The site on this target, an acyl-CoA dehydrogenase family protein from Pseudonocardiaceae, poses a problem of mixed chemistry. Its helices and strands present largely nonpolar side chains, while nearby loops expose backbone groups and an aspartate. A binder has to cover the greasy surface without cutting polar groups off from hydrogen-bonding partners.

Target sequence: MDFTPSEASADLAALSRRILADKVTHDPHGTGGFDAPLWTALGQAGVLDAALPSSLGGGGFGLPEQCAVLTEIGRAVAAVPYLPSITMAASALAEFGTPELVDRWVLPVLRGERVLAVALSGFTATGGRLSGRAPSVAFGAFAHGFLVAAPDEVFLVDAAAPGVSANRRASYGAGRVPG

Starting design, a 69-residue minibinder: MSKKEVIKDIEEIIKVLEKKAKESKGLKKLFEQYVKIFKALLKKYKSKNTDLAFIAVDHIKAIKDQVVN

Computed backbone of the complex, before any changes:
């Protein structure tokens, strides 16, 4: 067990706090629920990749560092998808995905250029086909892709793929894995 | 959205994820990883130094509604 977790967490928190203080949008009507310029600024500063595994080029730190960033995001009331895109989706793709999926989906997220959302329920997979719906997906309206967990397998769904729709009030959209 | 409500939502998420990890044939490790994530968030929310009005509350609620529905 190797640590400098208090130093790394403090440094990452301080960097995140400085960017948030300078860049966060304080008008809730002005962002529509996603602060894209802030997301880009965090990516450009190295905040989004710092706590991820070294296999993604990150610092190799873990959950304490990610929790430090999440705390600063919450303190600033920042509308950015760190929990779904970094903590949940990027880390899962780093561990279980192919290099092609990481290059296509994770690296743009770490640069603050794209959003991934996660759906953990409401979908089934039969013969490689994914169907279902998840009406309460954090940042789903802004996501470029969805990491979708069926009971025994996971899919990465391009939001622009045929058969994928923005769900409003329980309308059904069938997802298909394009890659 | 009170501190108690967020803690309860995280606890419910953890229970569902633990059940999914137990029942899944192919995704046990993924769900266990997510259990670790939400347990770390729970510990943070129980800390006296956390301003809970602002930590990702809407994201926690959305995830809870998704996994418990």
């Amino acid at each position: 067990m190797d640590f400098t977790p208090s130093e790394a967490s403090a440094d990452l928190a301080a960097l995140s706090r400085r960017i948030l203080a300078d860049k966060v949008t304080h008008d809730p009507h002005g962002t529509g629920g996603f602060d894209a310029p802030l997301w880009t600024a965090l990516g450009q500063a190295g905040v989004l990749d710092a706590a991820l595994p070294s296999s993604l080029g990150g610092g190799g730190f873990g959950l304490p560092e990610q929790c430090a960033v999440l705390t600063e995001i919450g303190r600033a009331v920042a509308a950015v998808p760190y929990l779904p895109s970094i903590t949940m989706a990027a880390s899962a793709l780093a561990e279980f995905g192919t290099p092609e999926l990481v290059d296509r989906w994770v690296l743009p997220v770490l640069r603050g250029e794209r959003v991934l959302a996660v759906a953990l329920s409401g979908f089934t997979a039969t013969g490689g086909r994914l169907s279902g719906r998840a009406p309460s997906v954090a940042f789903g309206a802004f996501a470029h892709g969805f990491l979708v967990a069926a009971p025994d397998e996971v899919f990465l769904v391009d939001a622009a793929a045929p058969g994928v729709s923005a769900n409003r009030r329980a309308s059904y959209g069938a997802g298909r894995v394009p890659g | 959205m009170s501190k108690k409500e967020v803690i309860k939502d995280i606890e419910e998420i953890i229970k569902v994820l633990e059940k999914k990890a137990k029942e899944s044939k192919g995704l046990k490790k993924l769900f266990e990883q997510y259990v670790k994530i939400f347990k770390a968030l729970l510990k943070k929310y129980k800390s006296k130094n956390t301003d809970l009005a602002f930590i990702a509350v809407d994201h926690i609620k959305a995830i809870k509604d998704q996994v418990v529905n």

All structures and binding effects here are computed, not measured. Each round is compared with the parent sequence, meaning the best design so far.

## Round 1: position 38

Replacing F with Y at position 38, in the binder's second helix, is predicted to leave binding about the same. Either ring rests against the target's M88, and the added hydroxyl finds no partner. Nearby, binder H59 and I63 gain contacts while A62 and V67 lose some. The parent sequence keeps F38.

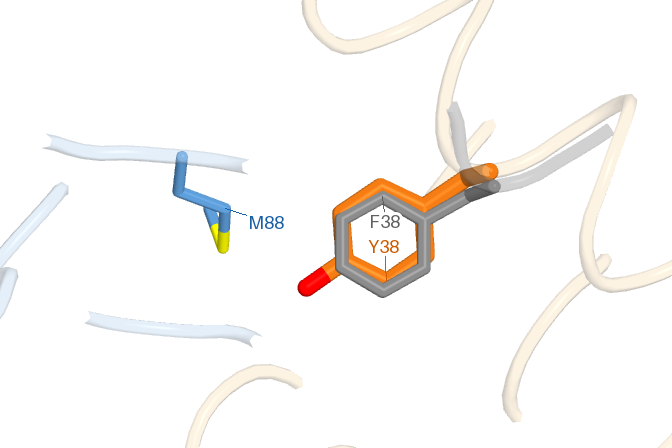
F to Y at position 38 beside target M88, with the old side chain gray, the new one orange and target residues blue. Here and below, any dashes link polar atoms that lie close in one sampled model; some don't hold up in repeat predictions, and the text doesn't count them.

## Round 2: position 54

F to Y at position 54 makes no appreciable difference to predicted binding. This binder loop residue only grazes the target's G74 as phenylalanine and has no lasting contact as tyrosine, so there seems to be little to lose. F54 stays.

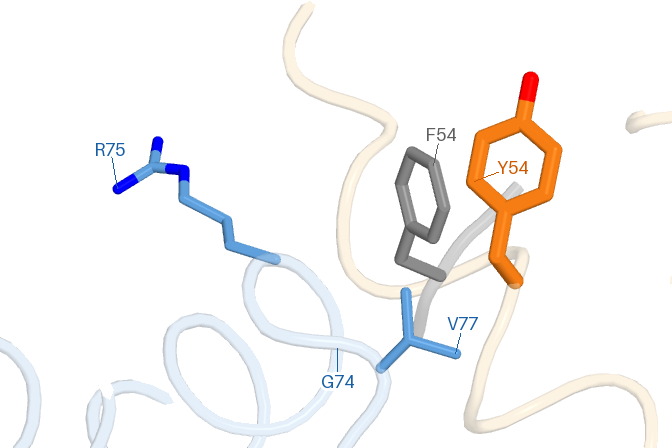
F to Y at position 54, near target G74, R75 and V77.

## Round 3: position 40

With A to M at position 40, in the second helix, the design is predicted to bind much as before. Alanine touches the target's L63, and the longer methionine also reaches C67. Binder Q33 loses its hydrogen bond to target S91, which may offset the extra coverage. The replacement is dropped.

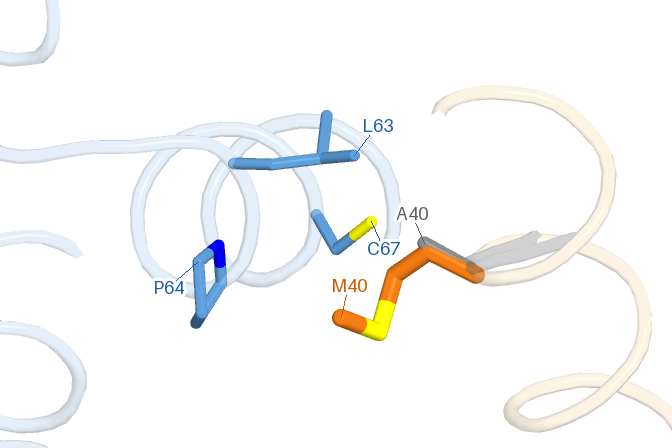
A to M at position 40, with target L63, P64 and C67.

## Round 4: position 54

Changing F to L at position 54 is predicted to be neutral. Leucine settles against the target's G74 and R75, where the ring only brushed G74. Since neither closer contact here nor its loss with tyrosine matters much, this loop position appears tolerant. The parent sequence is unchanged.

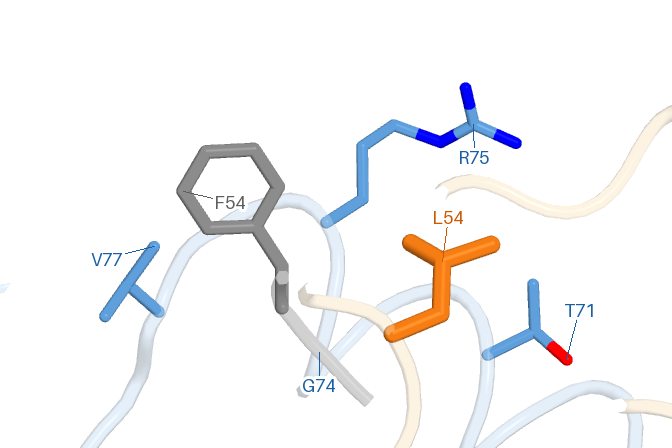
F to L at position 54, with target T71, G74, R75 and V77.

## Round 5: position 67

V to L at position 67, in the third helix, has little predicted effect on binding. Both nonpolar side chains lean on the target's L120, and the larger one reaches nothing new. V67 remains.

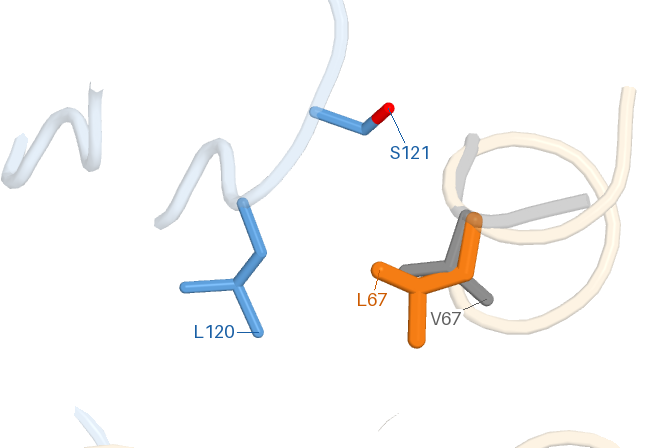
V to L at position 67, beside target L120 and S121.

## Round 6: position 27

Predicted binding holds level with L to N at position 27, in the loop between the first two helices. Leucine lies against the target's A149, D152 and E153. Asparagine gives up A149 but hydrogen-bonds to the backbone of target A150 and E153, and the backbone of binder G26 bonds to target D152. The polar contacts seem only to repay the lost nonpolar one, and L27 is retained.

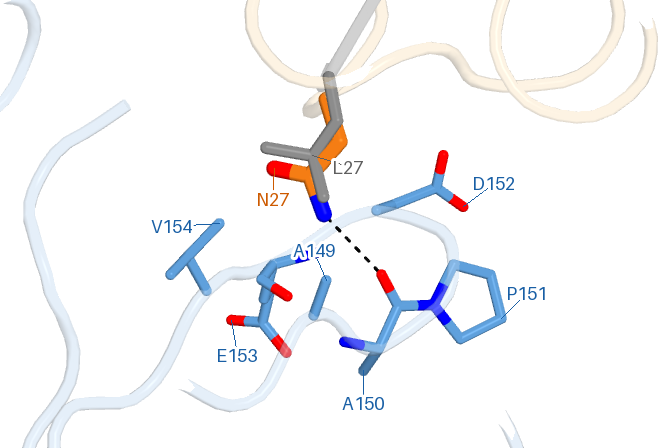
L to N at position 27, along target residues A149 to V154.

## Round 7: position 31

Replacing F with Y at position 31, in the second helix, is predicted neither to boost nor to diminish binding. Phenylalanine sits against the target's A149, whereas tyrosine only skims L120, A149 and A150. A new hydrogen bond from the backbone of binder Q66 to target S121 may compensate. F31 stays.

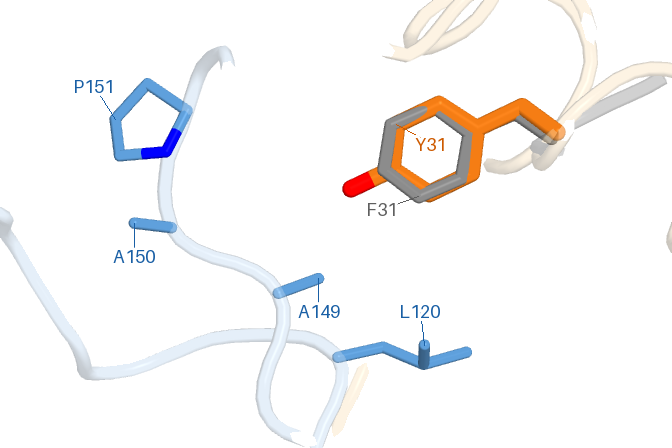
F to Y at position 31, with target L120, A149, A150 and P151.

## Round 8: position 34

Y to F at position 34, also in the second helix, leaves predicted binding essentially unchanged. Removing the hydroxyl costs a hydrogen bond to the backbone of the target's M88, but the ring keeps its contacts with M88 and L120 and adds A92. Binder L30 and I37 gain nonpolar contacts too. The hydroxyl appears dispensable, though the replacement is not adopted in this round.

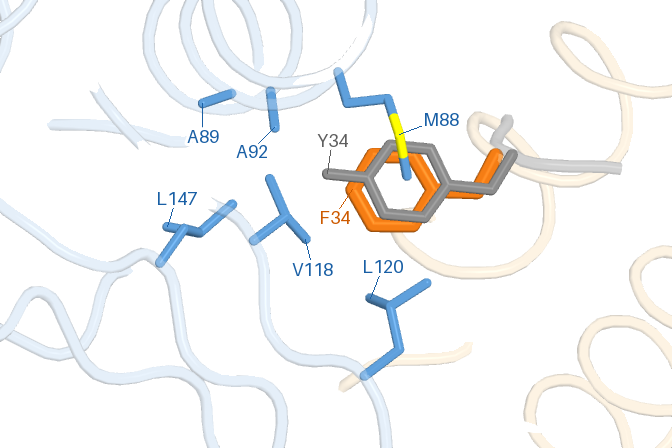
Y to F at position 34, among target M88, A92, V118 and L120.

## Round 9: position 59

H to E at position 59, in the third helix, is predicted to boost binding. Histidine touches the target's F139, and glutamate touches both A138 and F139. Binder I37 and I63 now meet target M88, while Q66 loses its hydrogen bond to the backbone of target V118. No salt bridge appears, so the gain may come from a flexible side chain letting the helices seat better. E59 enters the parent sequence.

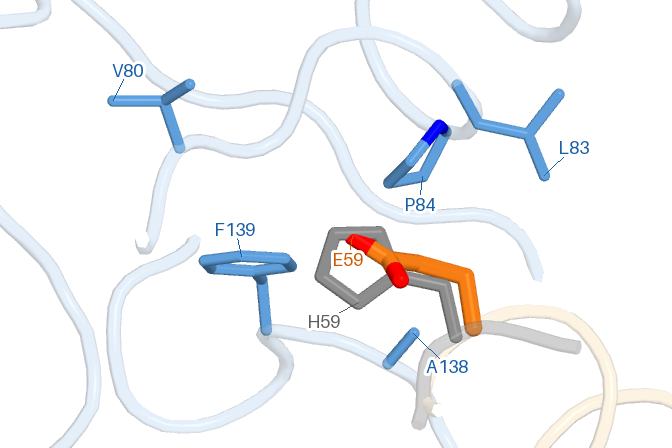
H to E at position 59, with target L83, P84, A138 and F139.

## Round 10: positions 34 and 52

With Y to F at position 34 and L to E at position 52 together, the design is predicted to bind better. F34 again trades its hydrogen bond for contact with the target's A92. In the binder's loop, L52 lay against target T71, whereas E52 only brushes R75, whose positive charge could suit it. Binder V67 loses contact with target L120.

F34 alone was neutral, but that was before E59 arrived, and E52 is not tried alone, so neither can take the credit. Both are carried forward.

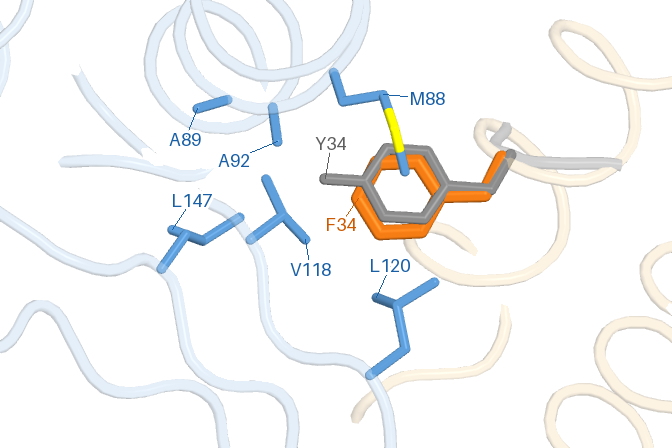
Y to F at position 34, with target M88, A92, L120 and L147.

## Round 11: position 25

K to Q at position 25 brings no real change in predicted binding. This loop residue hydrogen-bonds to the target's D152 through its backbone, which glutamine does equally well. The lysine's charge seems to contribute little, and the parent sequence keeps K25.

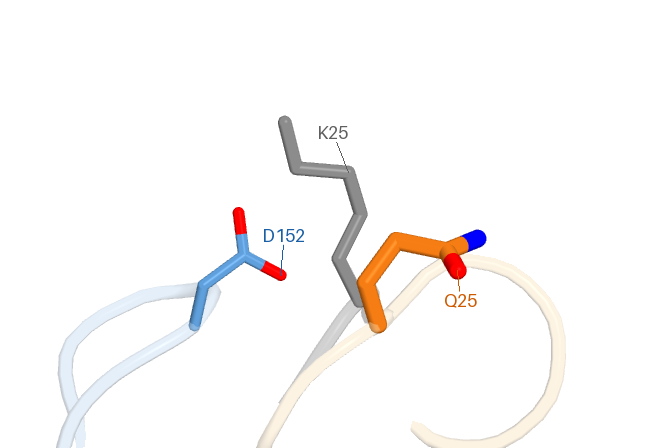
K to Q at position 25, beside target D152.

## Round 12: position 48

Replacing K with L at position 48 is predicted to boost binding. Neither residue at this loop position keeps in touch with the target, so its own contacts do not explain the result. Elsewhere, binder K44 and F54 gain contact with target T71, and F54 with G74, while K20 loses a hydrogen bond to the backbone of target L120 and Q66 leaves target A134. Leucine may act indirectly by changing how the loop sits. L48 joins the parent sequence.

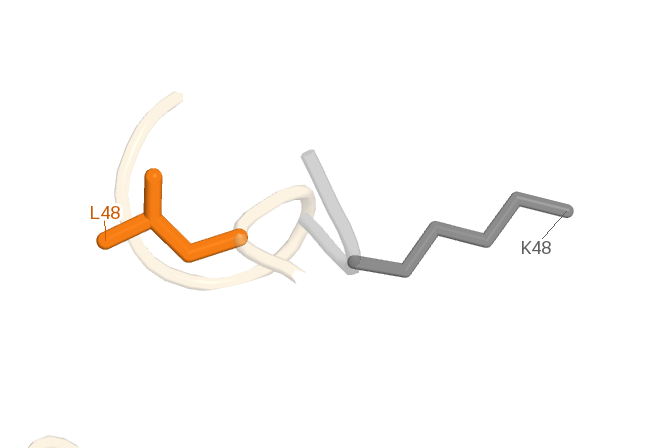
K to L at position 48, with no target residue near enough to draw.

## Round 13: position 37

I to V at position 37, in the second helix, is predicted to bind about as well as the parent sequence. Isoleucine spans the target's L63, T87 and M88, while the shorter valine reaches only T87. The contacts do not explain why this loss is tolerated. I37 stays.

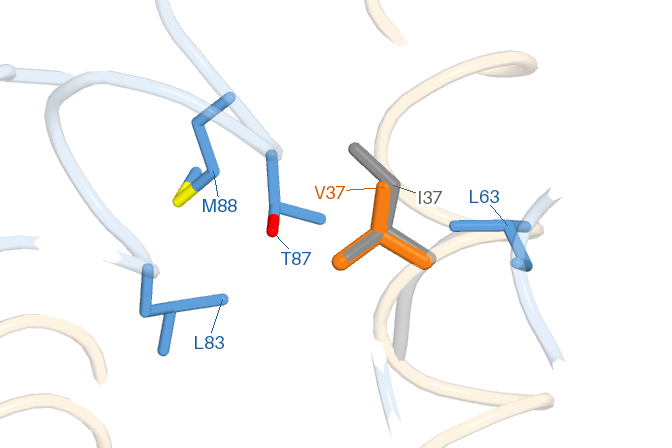
I to V at position 37, with target L63, L83, T87 and M88.

## Round 14: positions 31 and 63

F to Y at position 31 combined with I to K at position 63 is predicted to diminish binding sharply. Y31 again loosens the contact with the target's A149. In the third helix, K63 lies against target M88 and L120 as isoleucine did, and hydrogen-bonds to the backbone of target V118, a bond that binder Q66 loses. Binder A62 also leaves target A138.

Burying a charge among nonpolar side chains is costly, and one hydrogen bond rarely makes up for the water it sheds. That makes K63 the likelier cause, since Y31 was neutral in an earlier parent sequence, but lysine is not tested alone. Both replacements are discarded.

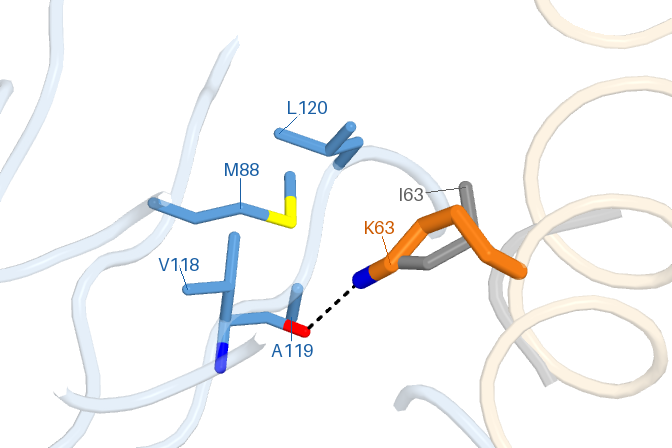
I to K at position 63, among target M88, V118, A119 and L120.

## Round 15: position 23

For E to Q at position 23, in the first helix, predicted binding is about unchanged. Both residues make only glancing contact with the target's D152, so removing the like charge probably relieves little repulsion. E23 is kept.

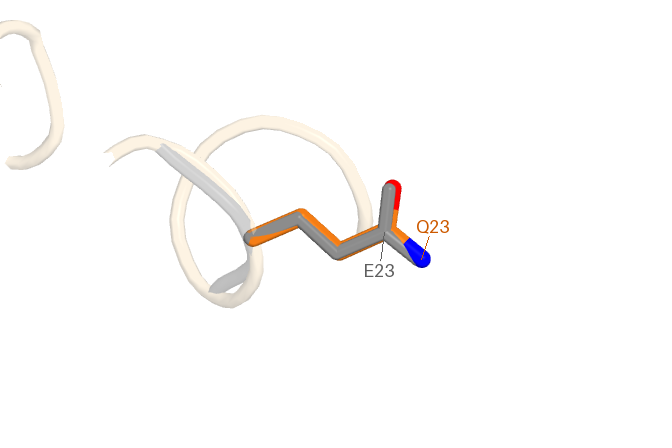
E to Q at position 23, with no target residue close enough to show.

## The resulting design

The best design is the one from round 12, carrying F34, L48, E52 and E59. It is predicted to bind far better than the starting design, and its interface is modelled with confidence.

Final sequence: MSKKEVIKDIEEIIKVLEKKAKESKGLKKLFEQFVKIFKALLKKYKSLNTDEAFIAVDEIKAIKDQVVN

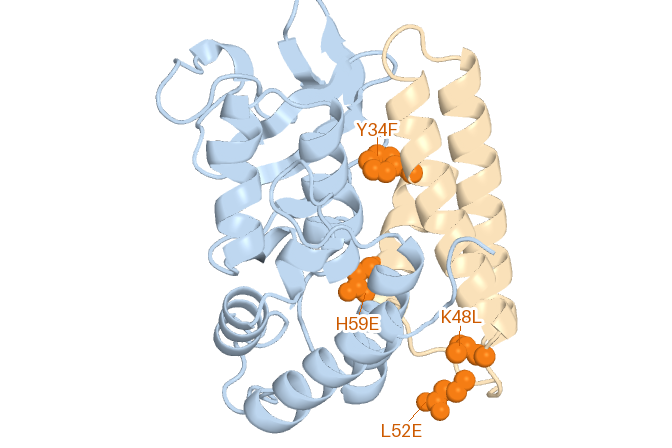
The final complex, with the target pale blue, the binder pale orange and side chains that differ from the start as orange spheres.

## What the target wants

The predictions favor a nonpolar core around the target's M88 and L120, supplied by binder F34, I37, F38, I63 and V67. Binder L30, F31, A40 and L41 extend it over target F96, A149, L63 and L83. Modest changes of size are tolerated at positions 37, 40 and 67, but extra bulk or an added hydroxyl brings no predicted gain wherever it is tried.

At the edges, the modelled hydrogen bonds come from binder S24 and the backbone of K25 at the target's P151 and D152, and from binder Q66 to the backbone of target V118, L120 and S136. The predictions prefer glutamate to histidine at position 59 and leucine to lysine at position 48, and they favor F34 and E52 as a pair. Positions 23, 25, 27 and 54 accept the alternatives tried. The main thing to avoid appears to be a buried charge at position 63, with the caveat that this is seen only alongside Y31.